# Fitting a minibinder to a helical face of a Fido domain

This site on a Fido domain-containing protein from Methanosarcinales posed a problem of mixed chemistry. Aromatic and aliphatic side chains lay among charged ones, so a binder had to cover greasy surface without stranding a charge away from water. All structures and binding effects described here were computed rather than measured.

Target sequence: MWWTKGILNEGSVEYLIYLLEKDNDRFKKAAIVLYRIITNHPFMDGNKRTAFEVADFLLRHEGYYIDARDEEIIKILIEIAKYKCSEERIIEWLKRNSRQLHSRE

Starting binder, 90 residues: MSKLEKIIKFAKELIKAAKLLKKGKSAIVKLELEDDGVKELEFNVENPDGNISLESFKNLIIDIIEEEPLSFKEIVILGIAYSIAADILN

Computed backbone of the complex, before any changes:
């Protein structure tokens, strides 16, 4: 078992991947990751970090990255964890707080 | 070996490397992509800035994420592996 806590099993990861493979834009995909990892609590610690890092990696693969102050990042992750942030609000936050990677070529 | 299998192996090596670094040991993590050469990261006990070692893991993964064609499954695996490594080193 390569998962640290074993809460997030292979079936749960596969379902998340299934959701990500649907025809959604990049910001909706990142929002799905944030919401599901944070609200499902697959780990004892680091659920917010895991959610943030996976969402950021998904955006980076599509030429964007999350660029916000740590305080603002922590605030929205806590709001998601408290069920005080709808998917639509997460998408809007990501659009406002993501920047395009600088193309060097 | 398939790209998915190489990514899973790399994820496992990142976690093992974090455990070694936590114990004050050195670690080398490699990802060999076909025709792309070797991406290698070495961590040394004699460089005690733990944040530098964790940043090196993240930068290596970011390079892979931004430069290689990856499936969503592979990206999720890398994100989870990095988060586990970060938790170990904190």

The binder laid its second and third helices across the target's helical face, while its first helix reached a loop near the target's N-terminus. Each mutant was made from the best design so far, called the baseline, and compared with it.

## 1. I65R

With I65R, the binder's predicted affinity fell steeply. Ile65, in helix 2, had rested against the target's Phe57, Arg60 and His61, with a backbone hydrogen bond to the histidine. The mutant could not be placed reliably, probably because a charge suited this sheltered spot poorly.

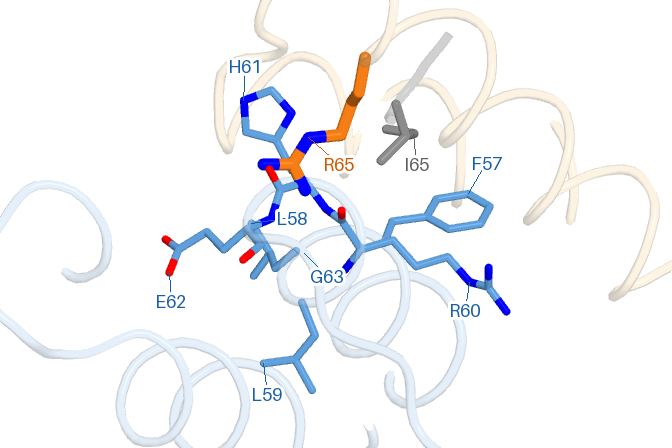
I65R laid onto the earlier pose near target Phe57, Arg60 and His61, with the old side chain gray, the new one orange and target residues blue. Dashes in these pictures mark polar contacts in a single prediction; the text goes by what most predictions agree on, which may be fewer bonds.

## 2. L21F

Relative to the baseline, L21F was predicted to be neutral for binding. Neither side chain at this helix 1 position made steady contact with the target. Elsewhere, binder Val76 gained a contact with target Ile17, and binder Ala86 lost one with target Arg49.

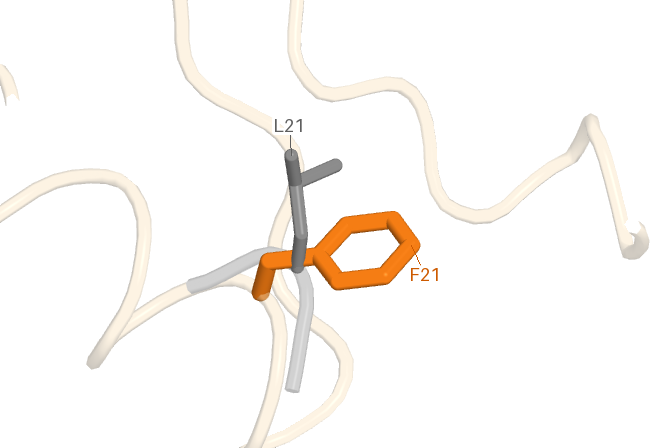
L21F, with no target residue near enough to draw.

## 3. I75S

I75S seemed to hurt modelled binding badly. From helix 3, Ile75 had nestled among the target's Phe57, Leu58 and His61. Serine gave no trustworthy complex, presumably being too small and polar to cover that hydrophobic patch.

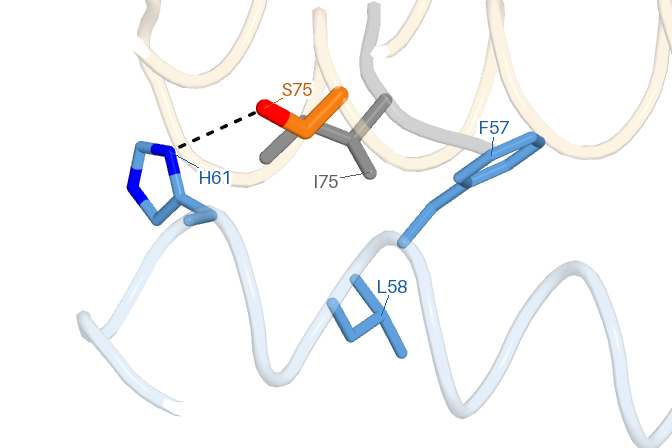
I75S beside target Phe57, Leu58 and His61.

## 4. I65W, L70N and S83W

A binder carrying I65W, L70N and S83W was expected to lose much affinity. Its Ile65 and loop residue Leu70 had both held target His61, while Ser83 in helix 3 had hydrogen-bonded to target Thr50. No dependable pose remained. The tryptophans may have crowded the interface, but no single edit could be blamed.

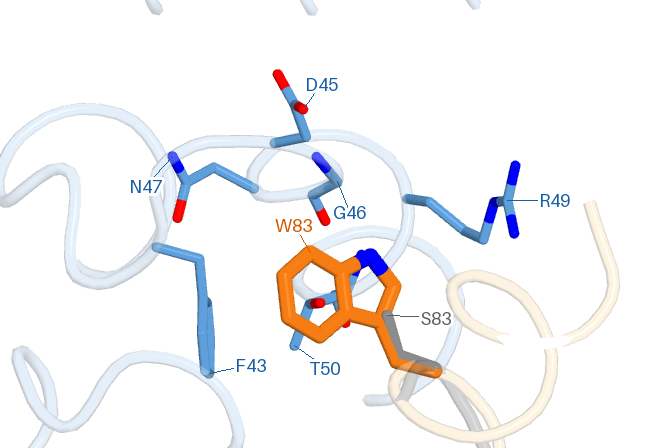
S83W laid onto the earlier pose near target Phe43, Arg49 and Thr50.

## 5. A86Y

A86Y was likely neutral for predicted binding. Alanine and tyrosine both leaned on target Arg49, suggesting that this end of helix 3 had room for a ring but little use for one.

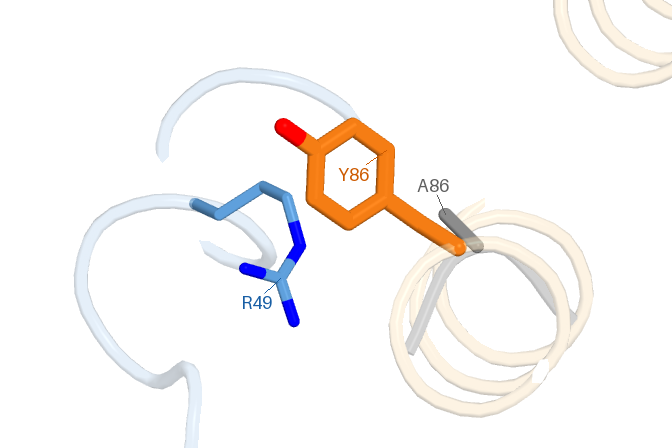
A86Y beside target Arg49.

## 6. I15L, L70R and D87E

Together, I15L, L70R and D87E appeared to weaken computed binding. Leu15 in helix 1 sat more firmly against target Trp2, and Arg70 kept the loop's backbone bond to target His61. In helix 3, however, Glu87 lost the aspartate's salt bridge to target Arg49 and approached the like charge of target Asp45. The binder also lost Glu66's bridge to target Arg60 and Ile65's bond to target His61, so the cost may have been shared.

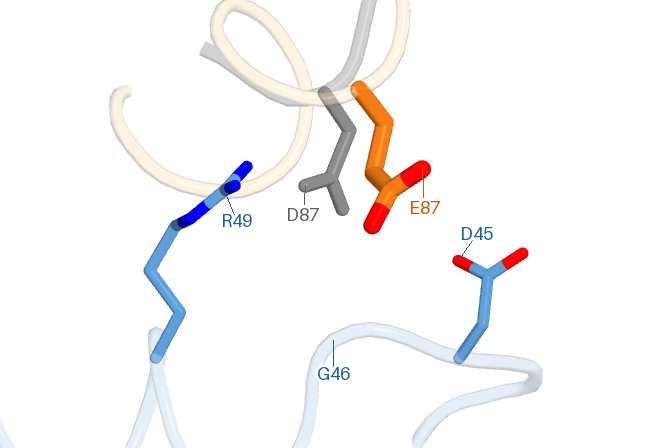
D87E near target Asp45, Gly46 and Arg49.

## 7. N90Q

With N90Q, predicted affinity held steady. The binder's last residue went from grazing target Arg49 to hydrogen-bonding with it. A bond at a chain end competes with water and restricts a mobile residue, which may explain the lack of benefit.

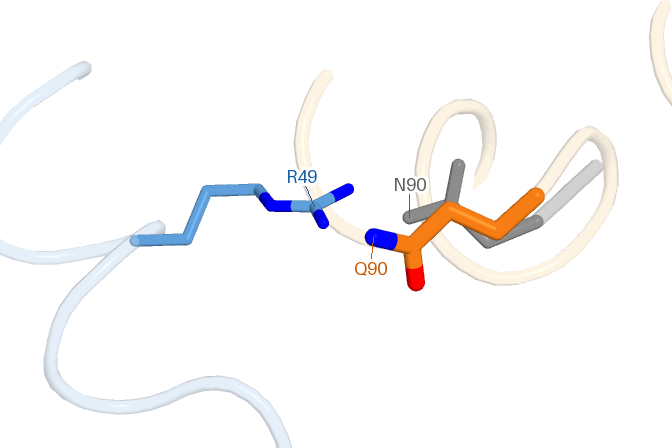
N90Q beside target Arg49.

## 8. A11K, E66D and D87L

The combination of A11K, E66D and D87L was predicted to be highly detrimental to binding. Binder Ala11 had only brushed target Trp2, but Glu66 and Asp87 had formed salt bridges to the target's Arg60 and Arg49, respectively. Shortening one acid and removing the other plausibly mattered, though no reliable complex emerged to show it.

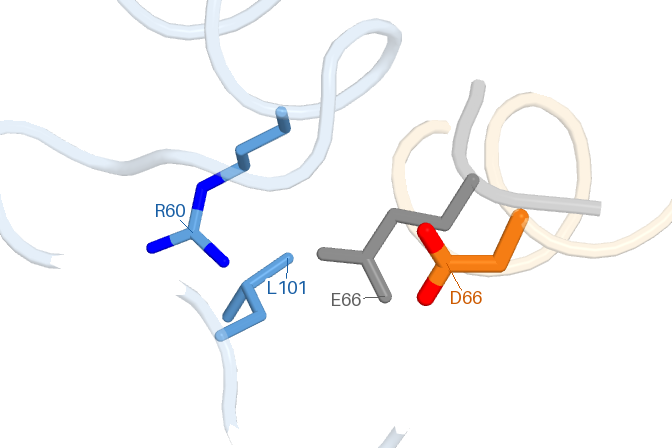
E66D near target Arg60 and Leu101.

## 9. I61E

I61E looked very damaging to modelled binding. Ile61 in helix 2 had lain against target Phe57, and the mutant found no convincing placement. A carboxylate there would probably have shed water with little compensation from the ring.

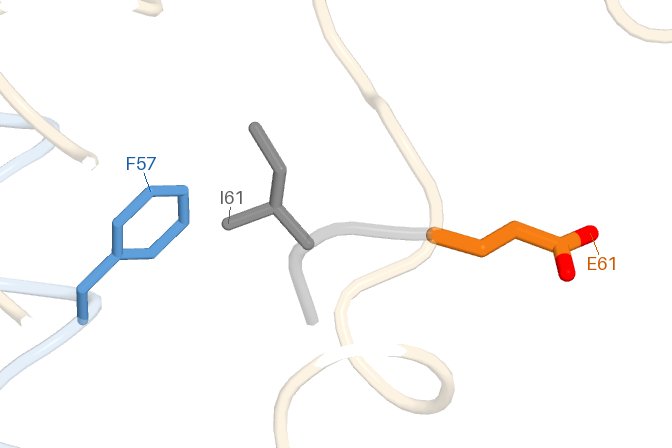
I61E laid onto the earlier pose beside target Phe57.

## 10. S83D

When the binder carried S83D, its computed affinity dropped sharply. Ser83 had both touched and hydrogen-bonded to target Thr50, whereas the aspartate mutant's pose was uncertain. The position seemed to suit a small, neutral hydroxyl, a reading consistent with the earlier mutant containing S83W.

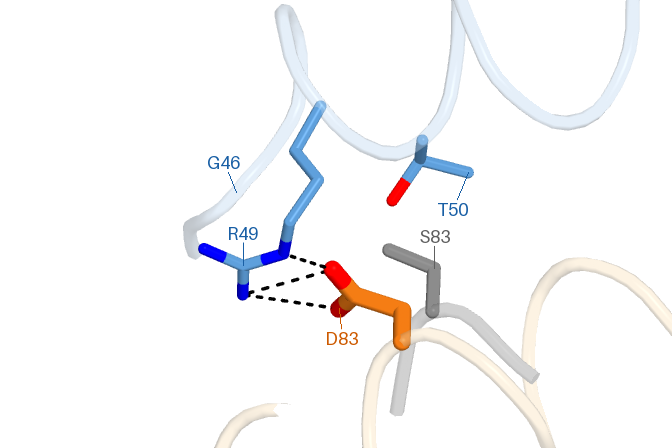
S83D near target Gly46, Arg49 and Thr50.

## 11. F72D

F72D was predicted to benefit binding. Phe72, early in helix 3, had contacted the target's Leu20, Glu21, Lys29 and Leu58. Aspartate stayed against Leu20 and Lys29 and formed a salt bridge with the lysine, while binder Val76 gained contacts with target Ile17 and Val54. Charge pairing apparently served this partly polar spot better than aromatic bulk. This mutant became the baseline.

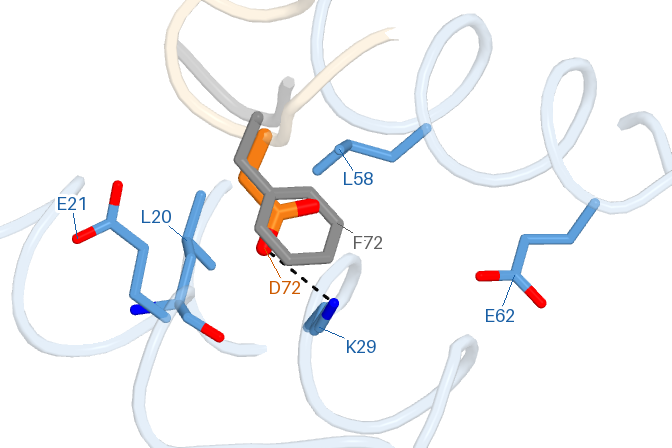
F72D among target Leu20, Glu21, Lys29 and Leu58.

## 12. L70P

L70P seemed to impair computed binding severely. The binder's loop lost its backbone hydrogen bond to target His61 and now only skimmed that residue, and binder Ile65 lost its bond there too. Proline has no amide hydrogen and constrains the backbone, either of which could have disrupted the arrangement.

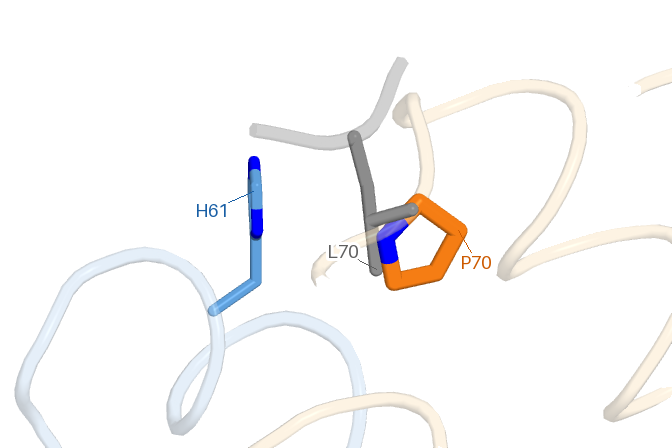
L70P beside target His61.

## 13. I61V

With I61V, affinity was expected to stay about level. Valine preserved the contact with target Phe57, so this binder position apparently tolerated a smaller hydrophobe where it had not tolerated glutamate. The edit was not kept.

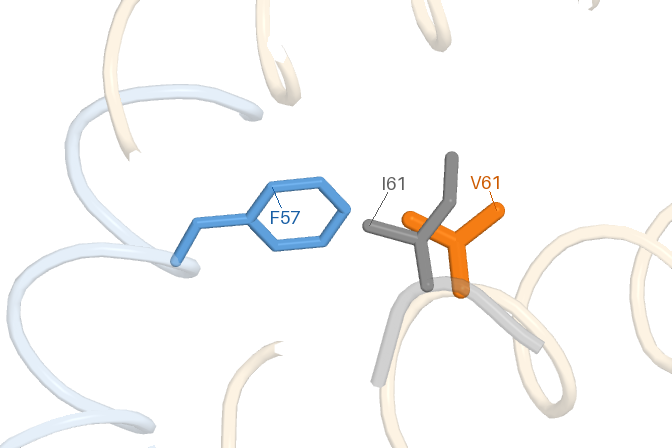
I61V beside target Phe57.

## 14. F57M, I65V and Y82F

Against the baseline, F57M, I65V and Y82F were jointly favorable for predicted binding. The binder's own residue 57, in helix 2, made no steady target contact before or after. Val65 retained the contact with target Phe57 and the backbone bond to target His61, while Phe82 in helix 3 stayed against target Glu53 but left target Phe57.

Elsewhere, binder Glu68 gained a backbone bond to target His61, binder Ala11 met target Trp2, and binder Ile80 traded target Phe43 for Val13. The helices may have settled differently, although no edit could be credited alone. All three were carried forward.

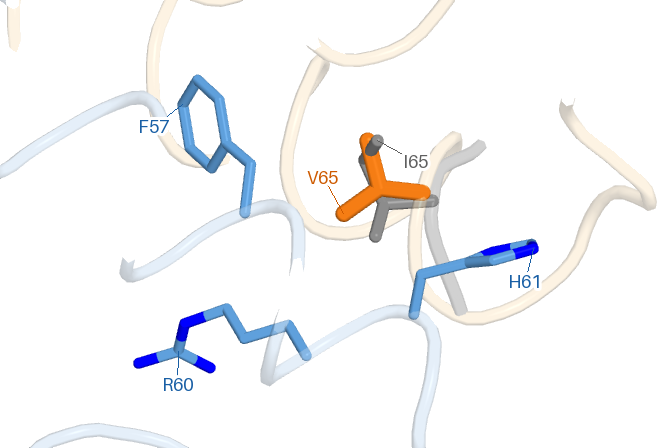
I65V beside target Phe57, Arg60 and His61.

## 15. V76G

V76G appeared to cost a great deal of modelled affinity. Binder Val76 had covered target Ile17, and without it no credible pose emerged. Glycine removed that hydrophobic side chain and may also have loosened helix 3.

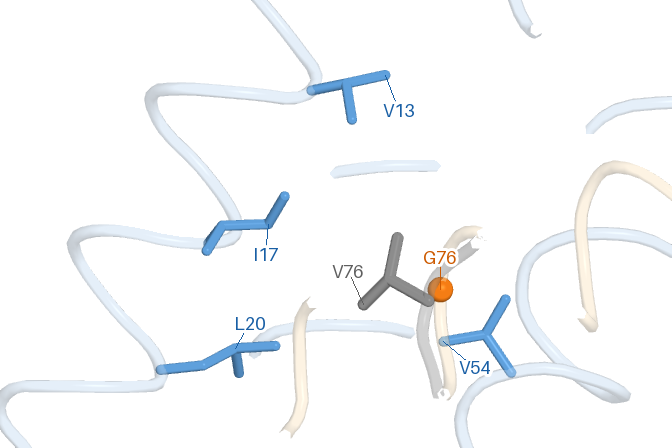
V76G laid onto the earlier pose near target Val13, Ile17, Leu20 and Val54.

## 16. K12E, L70P and K73E

With K12E, L70P and K73E, predicted affinity fell far. Binder residue 12 let go of target Trp2, while residue 73 stayed against target Ile17. Pro70 still touched target His61, but the backbone bonds from binder positions 65 and 70 vanished again. New salt bridges from binder Glu55 and Lys58 to target Arg60 and Asp56 did not compensate. Given its effect alone, the proline could have accounted for much of the loss.

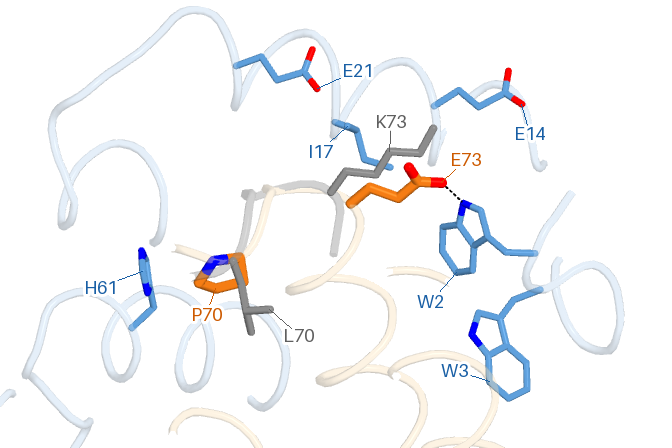
K73E and L70P with target residues including Glu14, Ile17, Glu21 and His61.

## 17. I8V, K58R and P69L

I8V, K58R and P69L together were computed to be neutral for binding. Val8 in helix 1 drew back from target Trp2, and loop residue 69 remained at the fringe of target His61. Arg58 in helix 2 kept the bridge to target Glu53 and added one to Asp56, but came near the target's positive Arg60. Gains and losses may have cancelled.

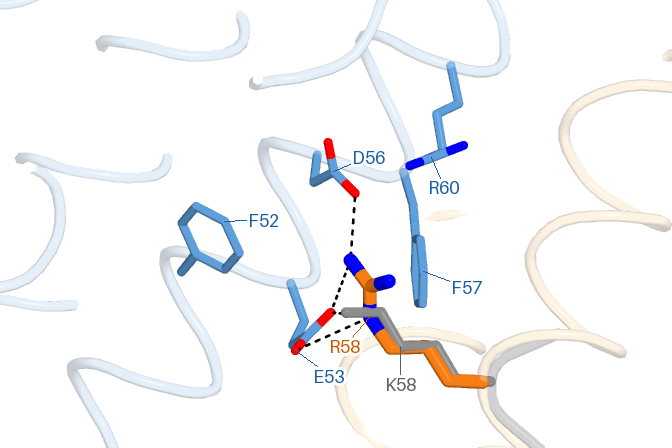
K58R near target Glu53, Asp56, Phe57 and Arg60.

## 18. N44S

N44S seemed to leave predicted binding unchanged, as befitted a binder loop position where neither side chain steadily engaged the target.

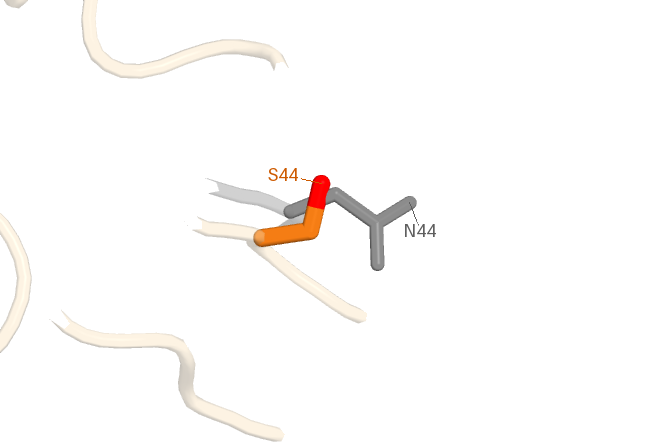
N44S, with no target residue near enough to draw.

## 19. I61M, E66D and I75H

A binder bearing I61M, E66D and I75H was expected to bind far more weakly. Both isoleucines had contacted target Phe57, and Glu66 had reached target Arg60 and Leu101. The mutant's placement was unresolved. A polar residue at position 75 was a reasonable suspect after I75S, but neither companion edit was tested alone.

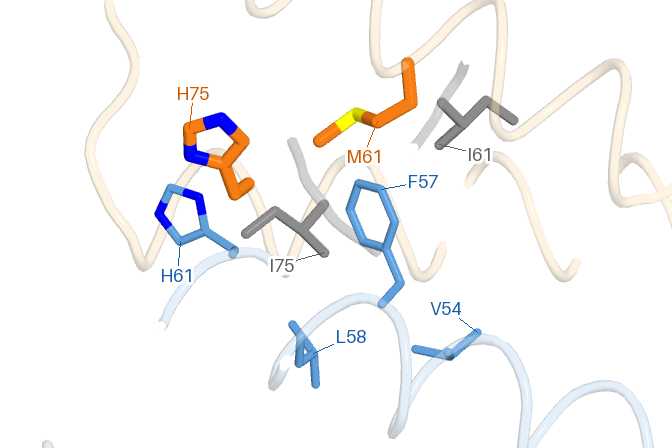
I75H and I61M near target Val54, Phe57, Leu58 and His61.

## What the target wants from a binder

The best design was mutant 14, which carried F57M, I65V, F72D and Y82F. Its interface was modelled with confidence, and its predicted binding was far better than that of the start.

Final sequence: MSKLEKIIKFAKELIKAAKLLKKGKSAIVKLELEDDGVKELEFNVENPDGNISLESMKNLIIDIVEEEPLSDKEIVILGIAFSIAADILN

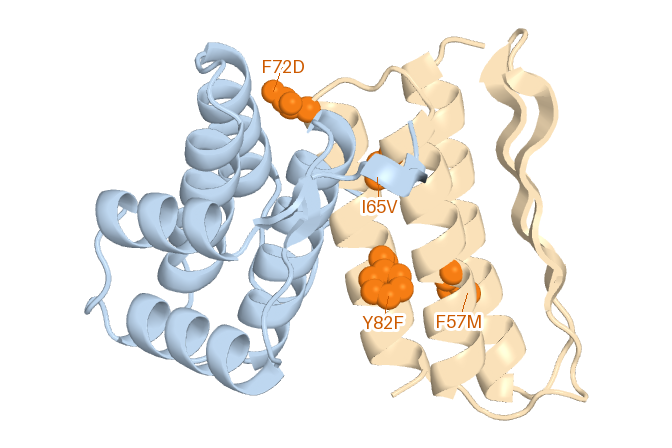
The final complex, with the target pale blue, the binder pale orange and side chains that differ from the start as orange spheres.

The predictions favored aliphatic side chains over the target's hydrophobic patches. Around target Phe57, that meant isoleucine or valine at binder positions 61 and 65 and isoleucine at 75, with valine at 76 covering target Ile17. They also favored a binder backbone able to hydrogen-bond to target His61 from positions 65, 68 and 70, and a small serine at 83 against target Thr50.

Around this core, the preferred design matched acids to the target's bases: binder Asp72 to Lys29, Glu66 to Arg60, and Asp87 to Arg49 and Lys5. Only the first pairing was supported by a single edit.

Added bulk at binder position 86, a hydrogen bond from 90 and lone edits away from the interface brought no predicted gain. The predictions argued most strongly against charge at binder positions 61, 65 or 83, a polar residue at 75, glycine at 76 and proline at 70.